# Fitting a nanobody to a Streptomyces monooxygenase

A site that mixes nonpolar and charged groups poses a chemical problem: a binder must cover the hydrophobic surface without burying charges or backbone groups that lack a partner. The antibiotic biosynthesis monooxygenase from Streptomyces presents such a site, with aromatic and aliphatic side chains lying among glutamates and arginines. All structures and outcomes here are computed predictions, not measurements.

Target sequence: MSTAPAPLPVVDRDDSGVTVLNRWVTAPPEEQRALADAVLAAWSRGEWPAGLLAVHTFVSTSGDTVFGWEQWTGDEALRAFGTAGGAGGVHAGGLGDAERAGRAGLDARIAAAAGGAQGPEPLLCRPHRSSVTGTRDVPTCIVITTFAFEEAAAARAWSDAVCHADATQPEPTPGGISRHFLIGLDGTQVLNYSEWLDEESHRTFLENPAQTPEWRKVEEFTGLTHGPGRRCRPHGGLTAPGGTAA

Starting nanobody: QVQLVETGGGLVQAGGSLRLSCVASGGTLSSYNMGWFRQAPGKERDFVAGIIWGDDFIYYQDSVKGRFTISRDNAKNTVYLQMNSLKPEDTAVYYCKASRGPFSLYSESNAVWGRGTLVTVSS

Computed backbone of the complex, before any changes:
């Protein structure tokens, strides 16, 4: 049964300079939602880091994976969170949490709650390009996938070709809501975050691609390999206090 | 160029099981999307099961979901289709397909097909 929609990130917001995708593999799989809750709880306990815009979590429909999605204003804010500690770097909620400031403290709080889960395995990337349909449909299936390219120029070119194919096809892809492409810091990985009406819509797209020349070009692209990917359900999110709309 | 050979077909009574194998030579399956298709007499070739984006997406046609399992063993360069609770309507020639398309098993450019293996399910 469907549940009420959970908050989703605004992936193409113009104030996001860097995104961190974290992946945990849960063991046993039934602990997936508990881990996703623990991730959000761990973020909410400390002082909100400067330059963090939002955090969202997703749970895979396979039952074994949790994703965390952090949106940051830029590299400097992210680095500061990663190196917080020592004098002046405390982001604790006031309970003598100095050794838990920054990324190390966050990871420790998540690990304490996670049981046997493995992670996080982070991917750092920058927003690149989006294709959004403008439909009012509410997505129930989020697809998070990665691709590795032999060359950075190809990563950009392929991402652009997908968005172009969406824009030039005569009818919108049934049940497709959005695609967002982010490019890893070395330029050779592409993170694709896409929103679909439901899992069946995504499956149908994979089985029955549009037959336009533009989609054929996308489908015949070479020099890439698939990385990890999952269909997910939205789970929850947190946004920066007082300034999240900006 | 990769070449695919299916084995494991045969005659089986309804309710029985078969395991199909698709062995690749001349290339490495780990870099391909892999799928099983079938063609019943007088019908078009139809999708059965697929693995795309490495092992991260496994999907099935609705009529086989819960009965068939696709899996891959990269060390043996082999893809399997475990078929349980077989029905007479599963009677078909089963084909293995390898494709390099980023989103789809239906791409025909750079696709490779096996020769097929016949599965007959008697009532």
């Amino acid at each position: 049964m469907s549940t009420a929609p959970a908050p989703l990130p605004v992936v193409d917001r113009d104030d996001s300079g860097v995104t961190v995708l974290n992946r945990w593999v849960t063991a046993p799989p039934e602990e997936q939602r508990a881990l996703a809750d623990a991730v959000l709880a761990a973020w909410s306990r400390g002082e909100w880091p400067a330059g963090l815009l939002a955090v969202h979590t997703f749970v895979s429909t396979s039952g074994d994976t949790v994703f965390g999605w952090e949106q940051w204003t830029g590299d400097e804010a992210l680095r500061a969170f990663g190196t917080a500690g020592g004098a002046g770097g405390v982001h604790a909620g006031g309970l003598g949490d100095a050794e838990r400031a920054g990324r190390a403290g966050l990871d420790a709080r998540i690990a304490a709650a996670a049981g046997g889960a493995q992670g996080p395995e982070p991917l750092l990337c920058r927003p690149h390009r989006s294709s959004v349909t403008g439909t009012r449909d509410v997505p129930t299936c989020i697809v998070i996938t990665t691709f590795a390219f032999e060359e950075a120029a190809a990563a950009r070119a392929w991402s652009d070709a997908v968005c172009h194919a969406d824009a030039t096809q005569p009818e919108p892809t049934p049940g497709g809501i959005s695609r967002h492409f982010l490019i890893g810091l070395d330029g050779t990985q592409v993170l694709n975050y896409s929103e679909w009406l439901d899992e069946e819509s995504h499956r149908t797209f994979l089985e029955n691609p549009a037959q336009t020349p533009e989609w054929r070009k996308v489908e015949e692209f070479t020099g890439l390999t698939h990385g990890p990917g999952r269909r997910c359900r939205p789970h929850g999110g947190l946004t920066a206090p007082g300034g999240t709309a900006a | 160029q990769v070449q695919l050979v299916e084995t494991g077909g045969g005659l089986v009574q309804a309710g029985g099981s078969l395991r199909l194998s698709c062995v690749a030579s001349g290339g490495t399956l780990s870099s391909y999307n892999m799928g099983w298709f079938r063609q019943a007499p007088g019908k078009e070739r139809d999708f059965v099961a697929g693995i795309i984006w490495g092992d991260d997406f496994i999907y099935y046609q609705d009529s086989v979901k819960g009965r068939f399992t696709i899996s891959r063993d990269n060390a043996k360069n082999t893809v399997y289709l475990q078929m349980n609770s077989l029905k007479p309507e599963d009677t078909a020639v089963y084909y293995c397909k390898a494709s390099r398309g980023p989103f789809s098993l239906y791409s025909e450019s750079n696709a490779v097909w096996g020769r097929g293996t016949l599965v007959t399910v008697s009532s």

Residues are numbered sequentially along each chain, without an antibody numbering scheme. Each step makes substitutions in the template, the best design so far, and is compared with it.

## Step 1: N33Y/F103Y/S109A

In the nanobody, CDR1 residue N33 grazes target H226. In CDR3, F103 nestles among target W158, V162, F205, W215, V218 and E219, while S109 hydrogen-bonds to target E220.

The combination is predicted to be deleterious and is dropped. It has no reliable pose. A tyrosine hydroxyl could be costly in the largely nonpolar surroundings of F103, but no substitution can be singled out.

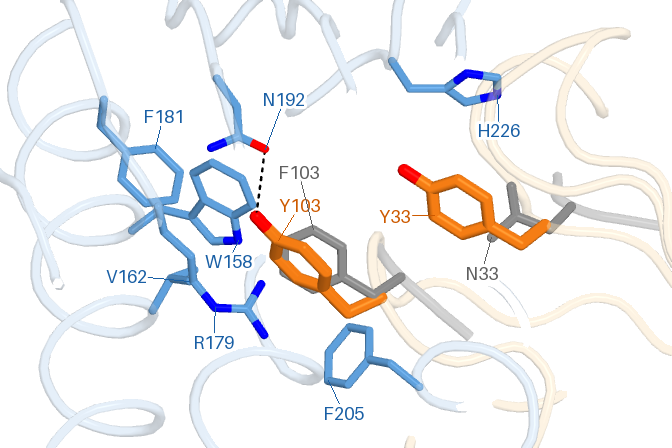
F103Y and N33Y are shown with target residues including W158, F205 and H226, with old side chains in gray, new ones in orange and target residues in blue. Throughout, dashed lines are the polar contacts of just the one model drawn; some don't hold up in repeat predictions, and the text doesn't count them.

## Step 2: F57W/Y106F/S109R

F57 in CDR2 rests against target H202, G229, R230 and R231. In CDR3, Y106 lies on target P209, and S109 bonds to target E220.

Predicted binding is reduced, so the template stays. The variant cannot be placed with confidence. Tryptophan and arginine both add bulk, though crowding is only a guess.

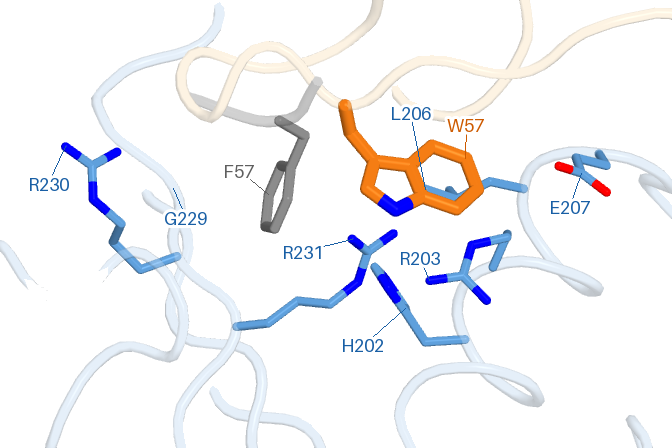
F57W is shown with target residues including H202, L206, R230 and R231.

## Step 3: Y59I

Y59 in CDR2 packs against target E207.

The substitution gives a predicted gain and enters the template. I59 touches both L206 and E207 on the target helix, and nanobody framework residue K65 forms a salt bridge with E207. The compact, branched side chain probably fits against the leucine while leaving the glutamate accessible to the lysine.

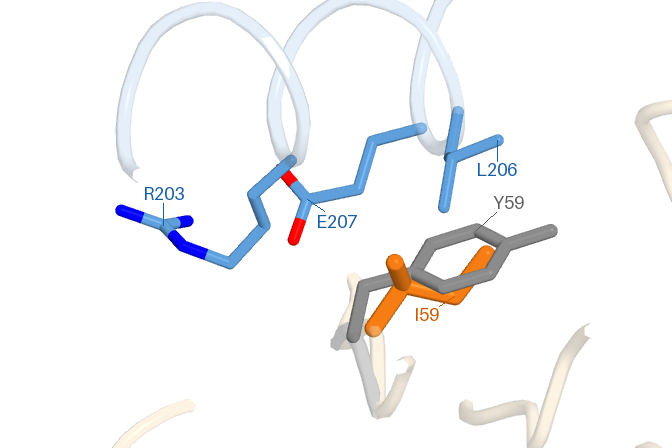
Y59I is shown with target R203, L206 and E207.

## Step 4: N110V

N110 in CDR3 makes only glancing contact with target F221 and T222.

A large predicted loss follows, and asparagine is retained. V110 packs on target E220, and a few contacts appear elsewhere, but the salt bridges from D56 to target R230 and from K65 to target E207 disappear. F103 also stops packing on target E219. Such distant changes suggest that N110 helps set the loop shape or binding orientation.

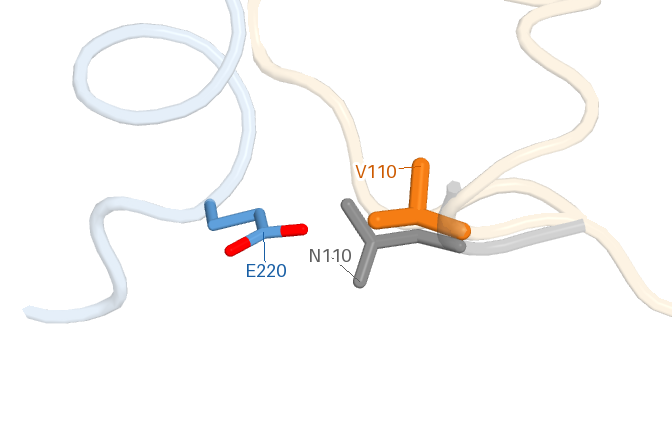
N110V is shown with target E220.

## Step 5: Y106D/S109R/N110Y

These CDR3 substitutions replace Y106 on target P209, S109 bonded to target E220, and N110 at the edge of target F221 and T222.

The predicted effect is strongly negative, and none is kept. No dependable pose emerges. S109R has now appeared in two unfavorable combinations, but never alone, so its share is unknown.

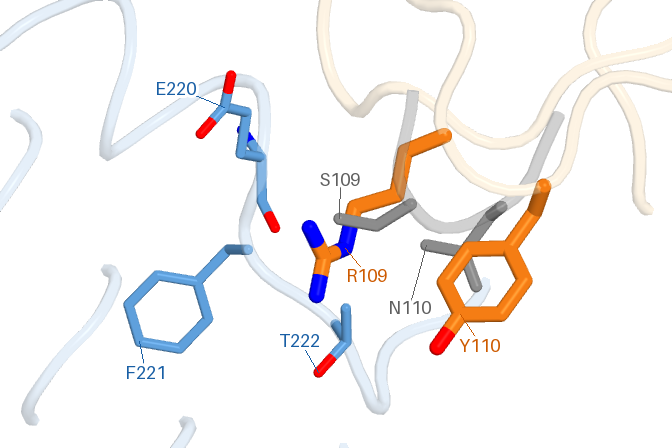
S109R and N110Y are shown with target E220, F221 and T222.

## Step 6: I58V/G101D/S104V

I58 in CDR2 brushes target R203. In CDR3, the backbone of G101 hydrogen-bonds to target H226, and S104 bonds to target E219 through both backbone and side chain.

Predicted binding is sharply reduced, leaving the template as it was. The pose is too uncertain to interpret. In principle, aspartate restricts the backbone and adds a charge near an acidic patch, while valine removes a bonding hydroxyl.

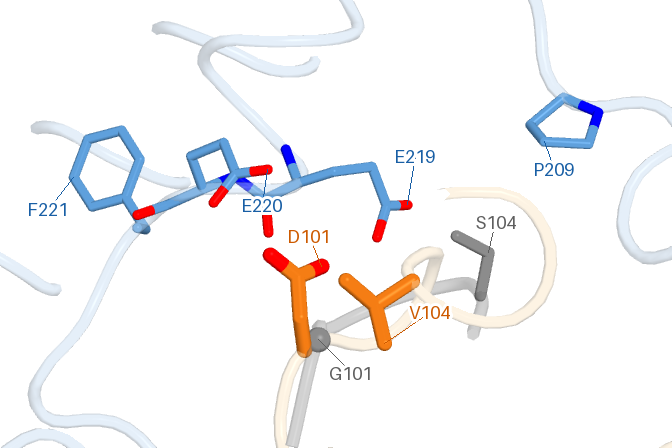
S104V and G101D are shown with target P209, E219, E220 and F221.

## Step 7: S104N

Here S104, with its hydrogen bonds to target E219, is changed alone.

Asparagine is predicted to be highly deleterious and is discarded. N104 hardly reaches E219, and the backbone bonds from nanobody E108 and S109 to target E220 are lost too. Polarity is evidently not enough: the longer amide probably displaces a loop that serine allows to sit close.

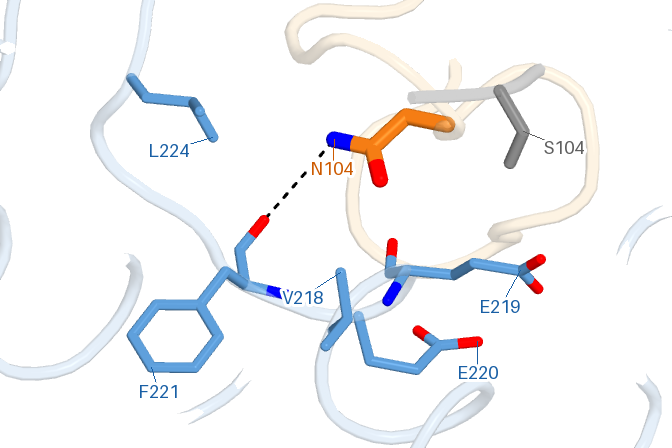
S104N is shown with target residues including V218, E219 and E220.

## Step 8: D56S

D56 in CDR2 forms a salt bridge with target R230 and hydrogen-bonds to target S62 and R231.

The substitution is predicted to be neutral, and the template keeps aspartate. S56 hydrogen-bonds to R230 and to the backbone of target G229. These bonds may compensate for the missing salt bridge, suggesting that a negative charge is dispensable here.

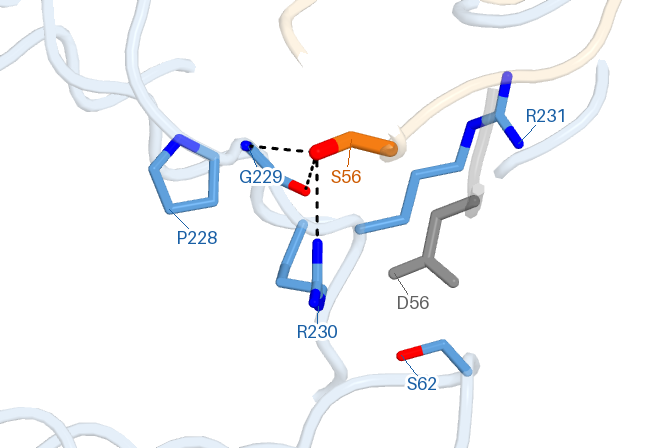
D56S is shown with target S62, P228, G229, R230 and R231.

## Step 9: I52F

I52 in CDR2 lies against target L206.

Predicted binding is improved, and F52 is carried forward. It packs on the same leucine, while in CDR3 the R100 backbone bonds to target H226 and P102 packs on target F147. Nanobody K65 also loses its close approach to the like-charged target R203. The broad, rigid ring may fill the space better and settle the neighboring loop.

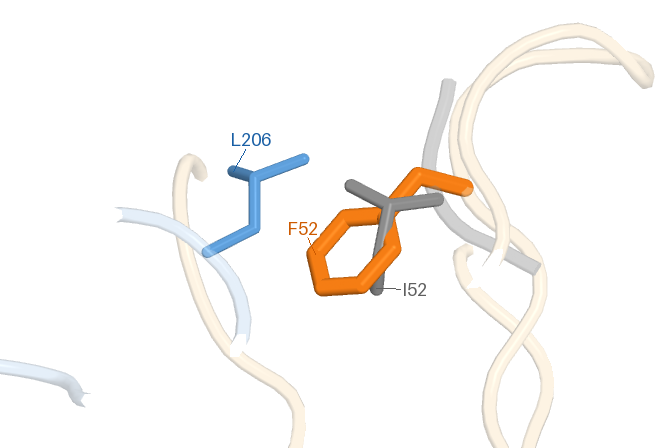
I52F is shown with target L206.

## Step 10: L29I

L29 in CDR1 has no persistent contact with the target.

The result is a predicted loss, so leucine stays. I29 makes no lasting contact either, and the interface offers no explanation. Branching nearer the backbone might disturb the nanobody's own packing.

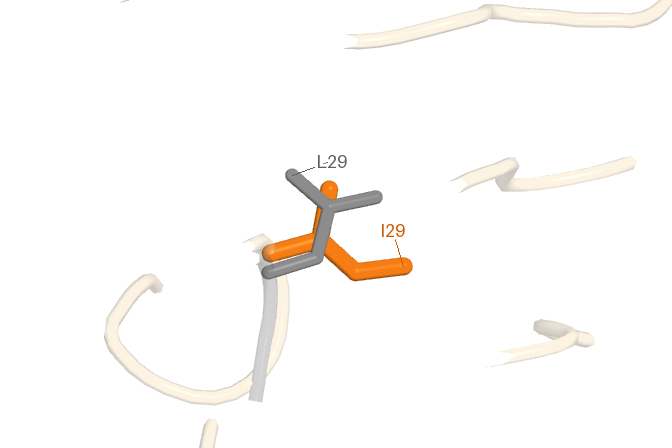
L29I is shown with no target residue near enough to draw.

## Step 11: G54S

G54 in CDR2 likewise makes no stable contact with the target.

Serine is predicted to be beneficial and joins the template. S54 hydrogen-bonds to target R230 and the G229 backbone. Its neighbor W53 gains a bond to the target G227 backbone, although F57 stops packing on G229. A small hydroxyl seems well suited to the accessible backbone of this glycine-rich strand.

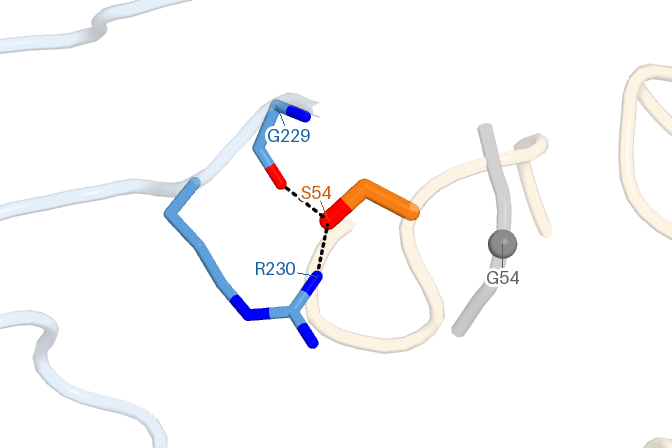
G54S is shown with target G229 and R230.

## Step 12: S31T/L105I/S109A

The backbone of S31 in CDR1 bonds to target H226. In CDR3, L105 has no regular target partner, and S109 bonds to target E220 through both backbone and hydroxyl.

The predicted effect is positive, and all three are adopted. T31 only skims H226, and I105 stays off the target. A109 keeps the backbone bond to E220 and packs against it. Nanobody F103, S104 and S107 gain packing on target E219, while the side-chain bonds from S104 to E219 and S107 to E220 disappear.

Closer packing may offset the lost hydrogen bonds, but the credit cannot be divided. S109A also appeared in the unfavorable step 1, a reminder that a combination says little about any one member.

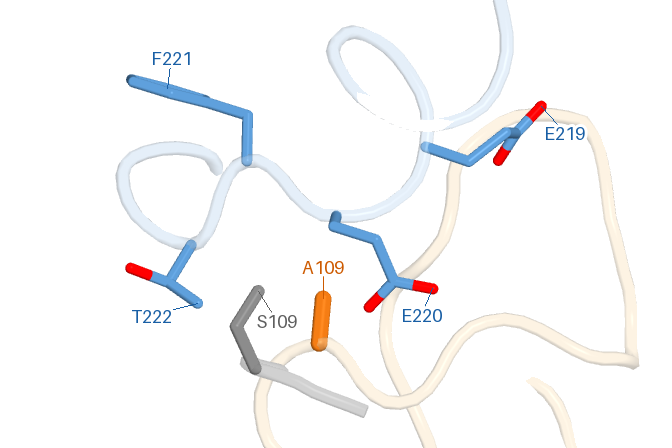
S109A is shown with target E219, E220, F221 and T222.

## Step 13: F52M/I59L/A109L

In CDR2, F52 contacts target L206, and I59 contacts target L206 and E207. A109 in CDR3 sits against target E220.

Predicted binding is greatly reduced, and the template stands. M52 makes only marginal contact with L206. L59 additionally reaches target R203, but the K65 salt bridge to E207 is gone, and L109 packs on E220 without the backbone bond. All three replacements are hydrophobic, so shape is the likely problem.

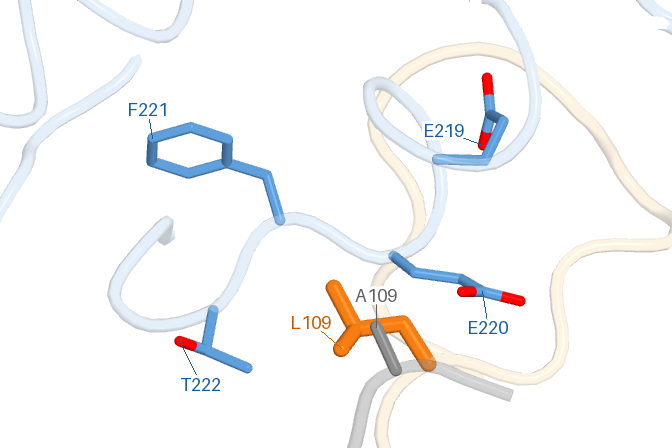
A109L is shown with target E219, E220, F221 and T222.

## Step 14: I59L/P102V/S104G

I59 lies on target L206 and E207. In CDR3, P102 packs against target F147, W158 and E219, while S104 touches target P209 and bonds to E219 through its backbone.

This set brings a large predicted loss and is not retained. L59 loses L206, and the K65 salt bridge again disappears. V102 keeps W158 and makes a backbone bond to E219 but loses F147, while G104 has no sustained contact. Removing proline and introducing glycine may loosen the loop, although the individual effects are unresolved.

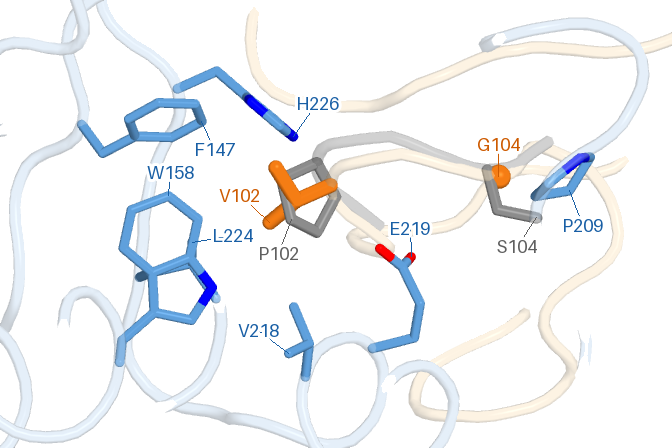
P102V and S104G are shown with target residues including F147, W158, P209 and E219.

## Step 15: Y106F

Y106 in CDR3 rests on target P209.

Predicted binding is essentially unchanged, so tyrosine remains. F106 packs on the same proline, with some contacts exchanged elsewhere. The ring apparently supplies this interaction without needing the hydroxyl.

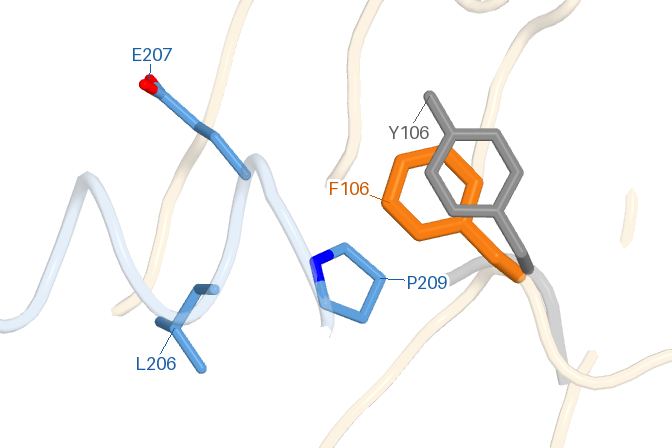
Y106F is shown with target L206, E207 and P209.

## The resulting design: S31T/I52F/G54S/Y59I/L105I/S109A

The best design is the template from step 12. Its predicted binding is much improved over the start, and its interface is modelled with confidence.

Final nanobody: QVQLVETGGGLVQAGGSLRLSCVASGGTLSTYNMGWFRQAPGKERDFVAGIFWSDDFIIYQDSVKGRFTISRDNAKNTVYLQMNSLKPEDTAVYYCKASRGPFSIYSEANAVWGRGTLVTVSS

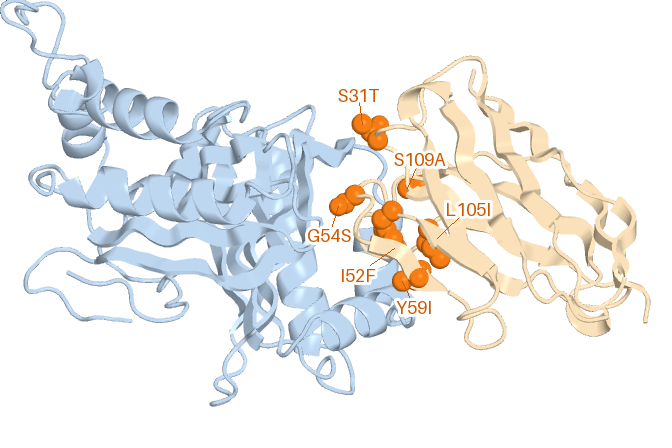
The final complex shows the target in pale blue, the nanobody in pale orange and the side chains that differ from the start as orange spheres.

## What this target asks of a binder

The predictions favor a nonpolar core built from both CDR2 and CDR3. Nanobody P102 and F103 meet the hydrophobic patch around target W158, while W53 and F57 cover target T145, F147, H202 and H226. These residues persist throughout, though none is changed alone. Beside target L206, single substitutions support phenylalanine at nanobody position 52 and isoleucine at 59, the latter accompanied by the salt bridge from K65 to target E207.

Around this core, the predictions favor small side chains that allow hydrogen bonds involving the backbone: serine at 54 beside target G229, serine at 104 beside target E219, and alanine or serine at 109 beside target E220. Position 56 accepts aspartate or serine, and 106 accepts tyrosine or phenylalanine.

S104N, N110V and L29I are best avoided, each being predicted to be deleterious alone. Bulky residues at 109 and leucine at 59 are also suspect, though they appear only in combinations.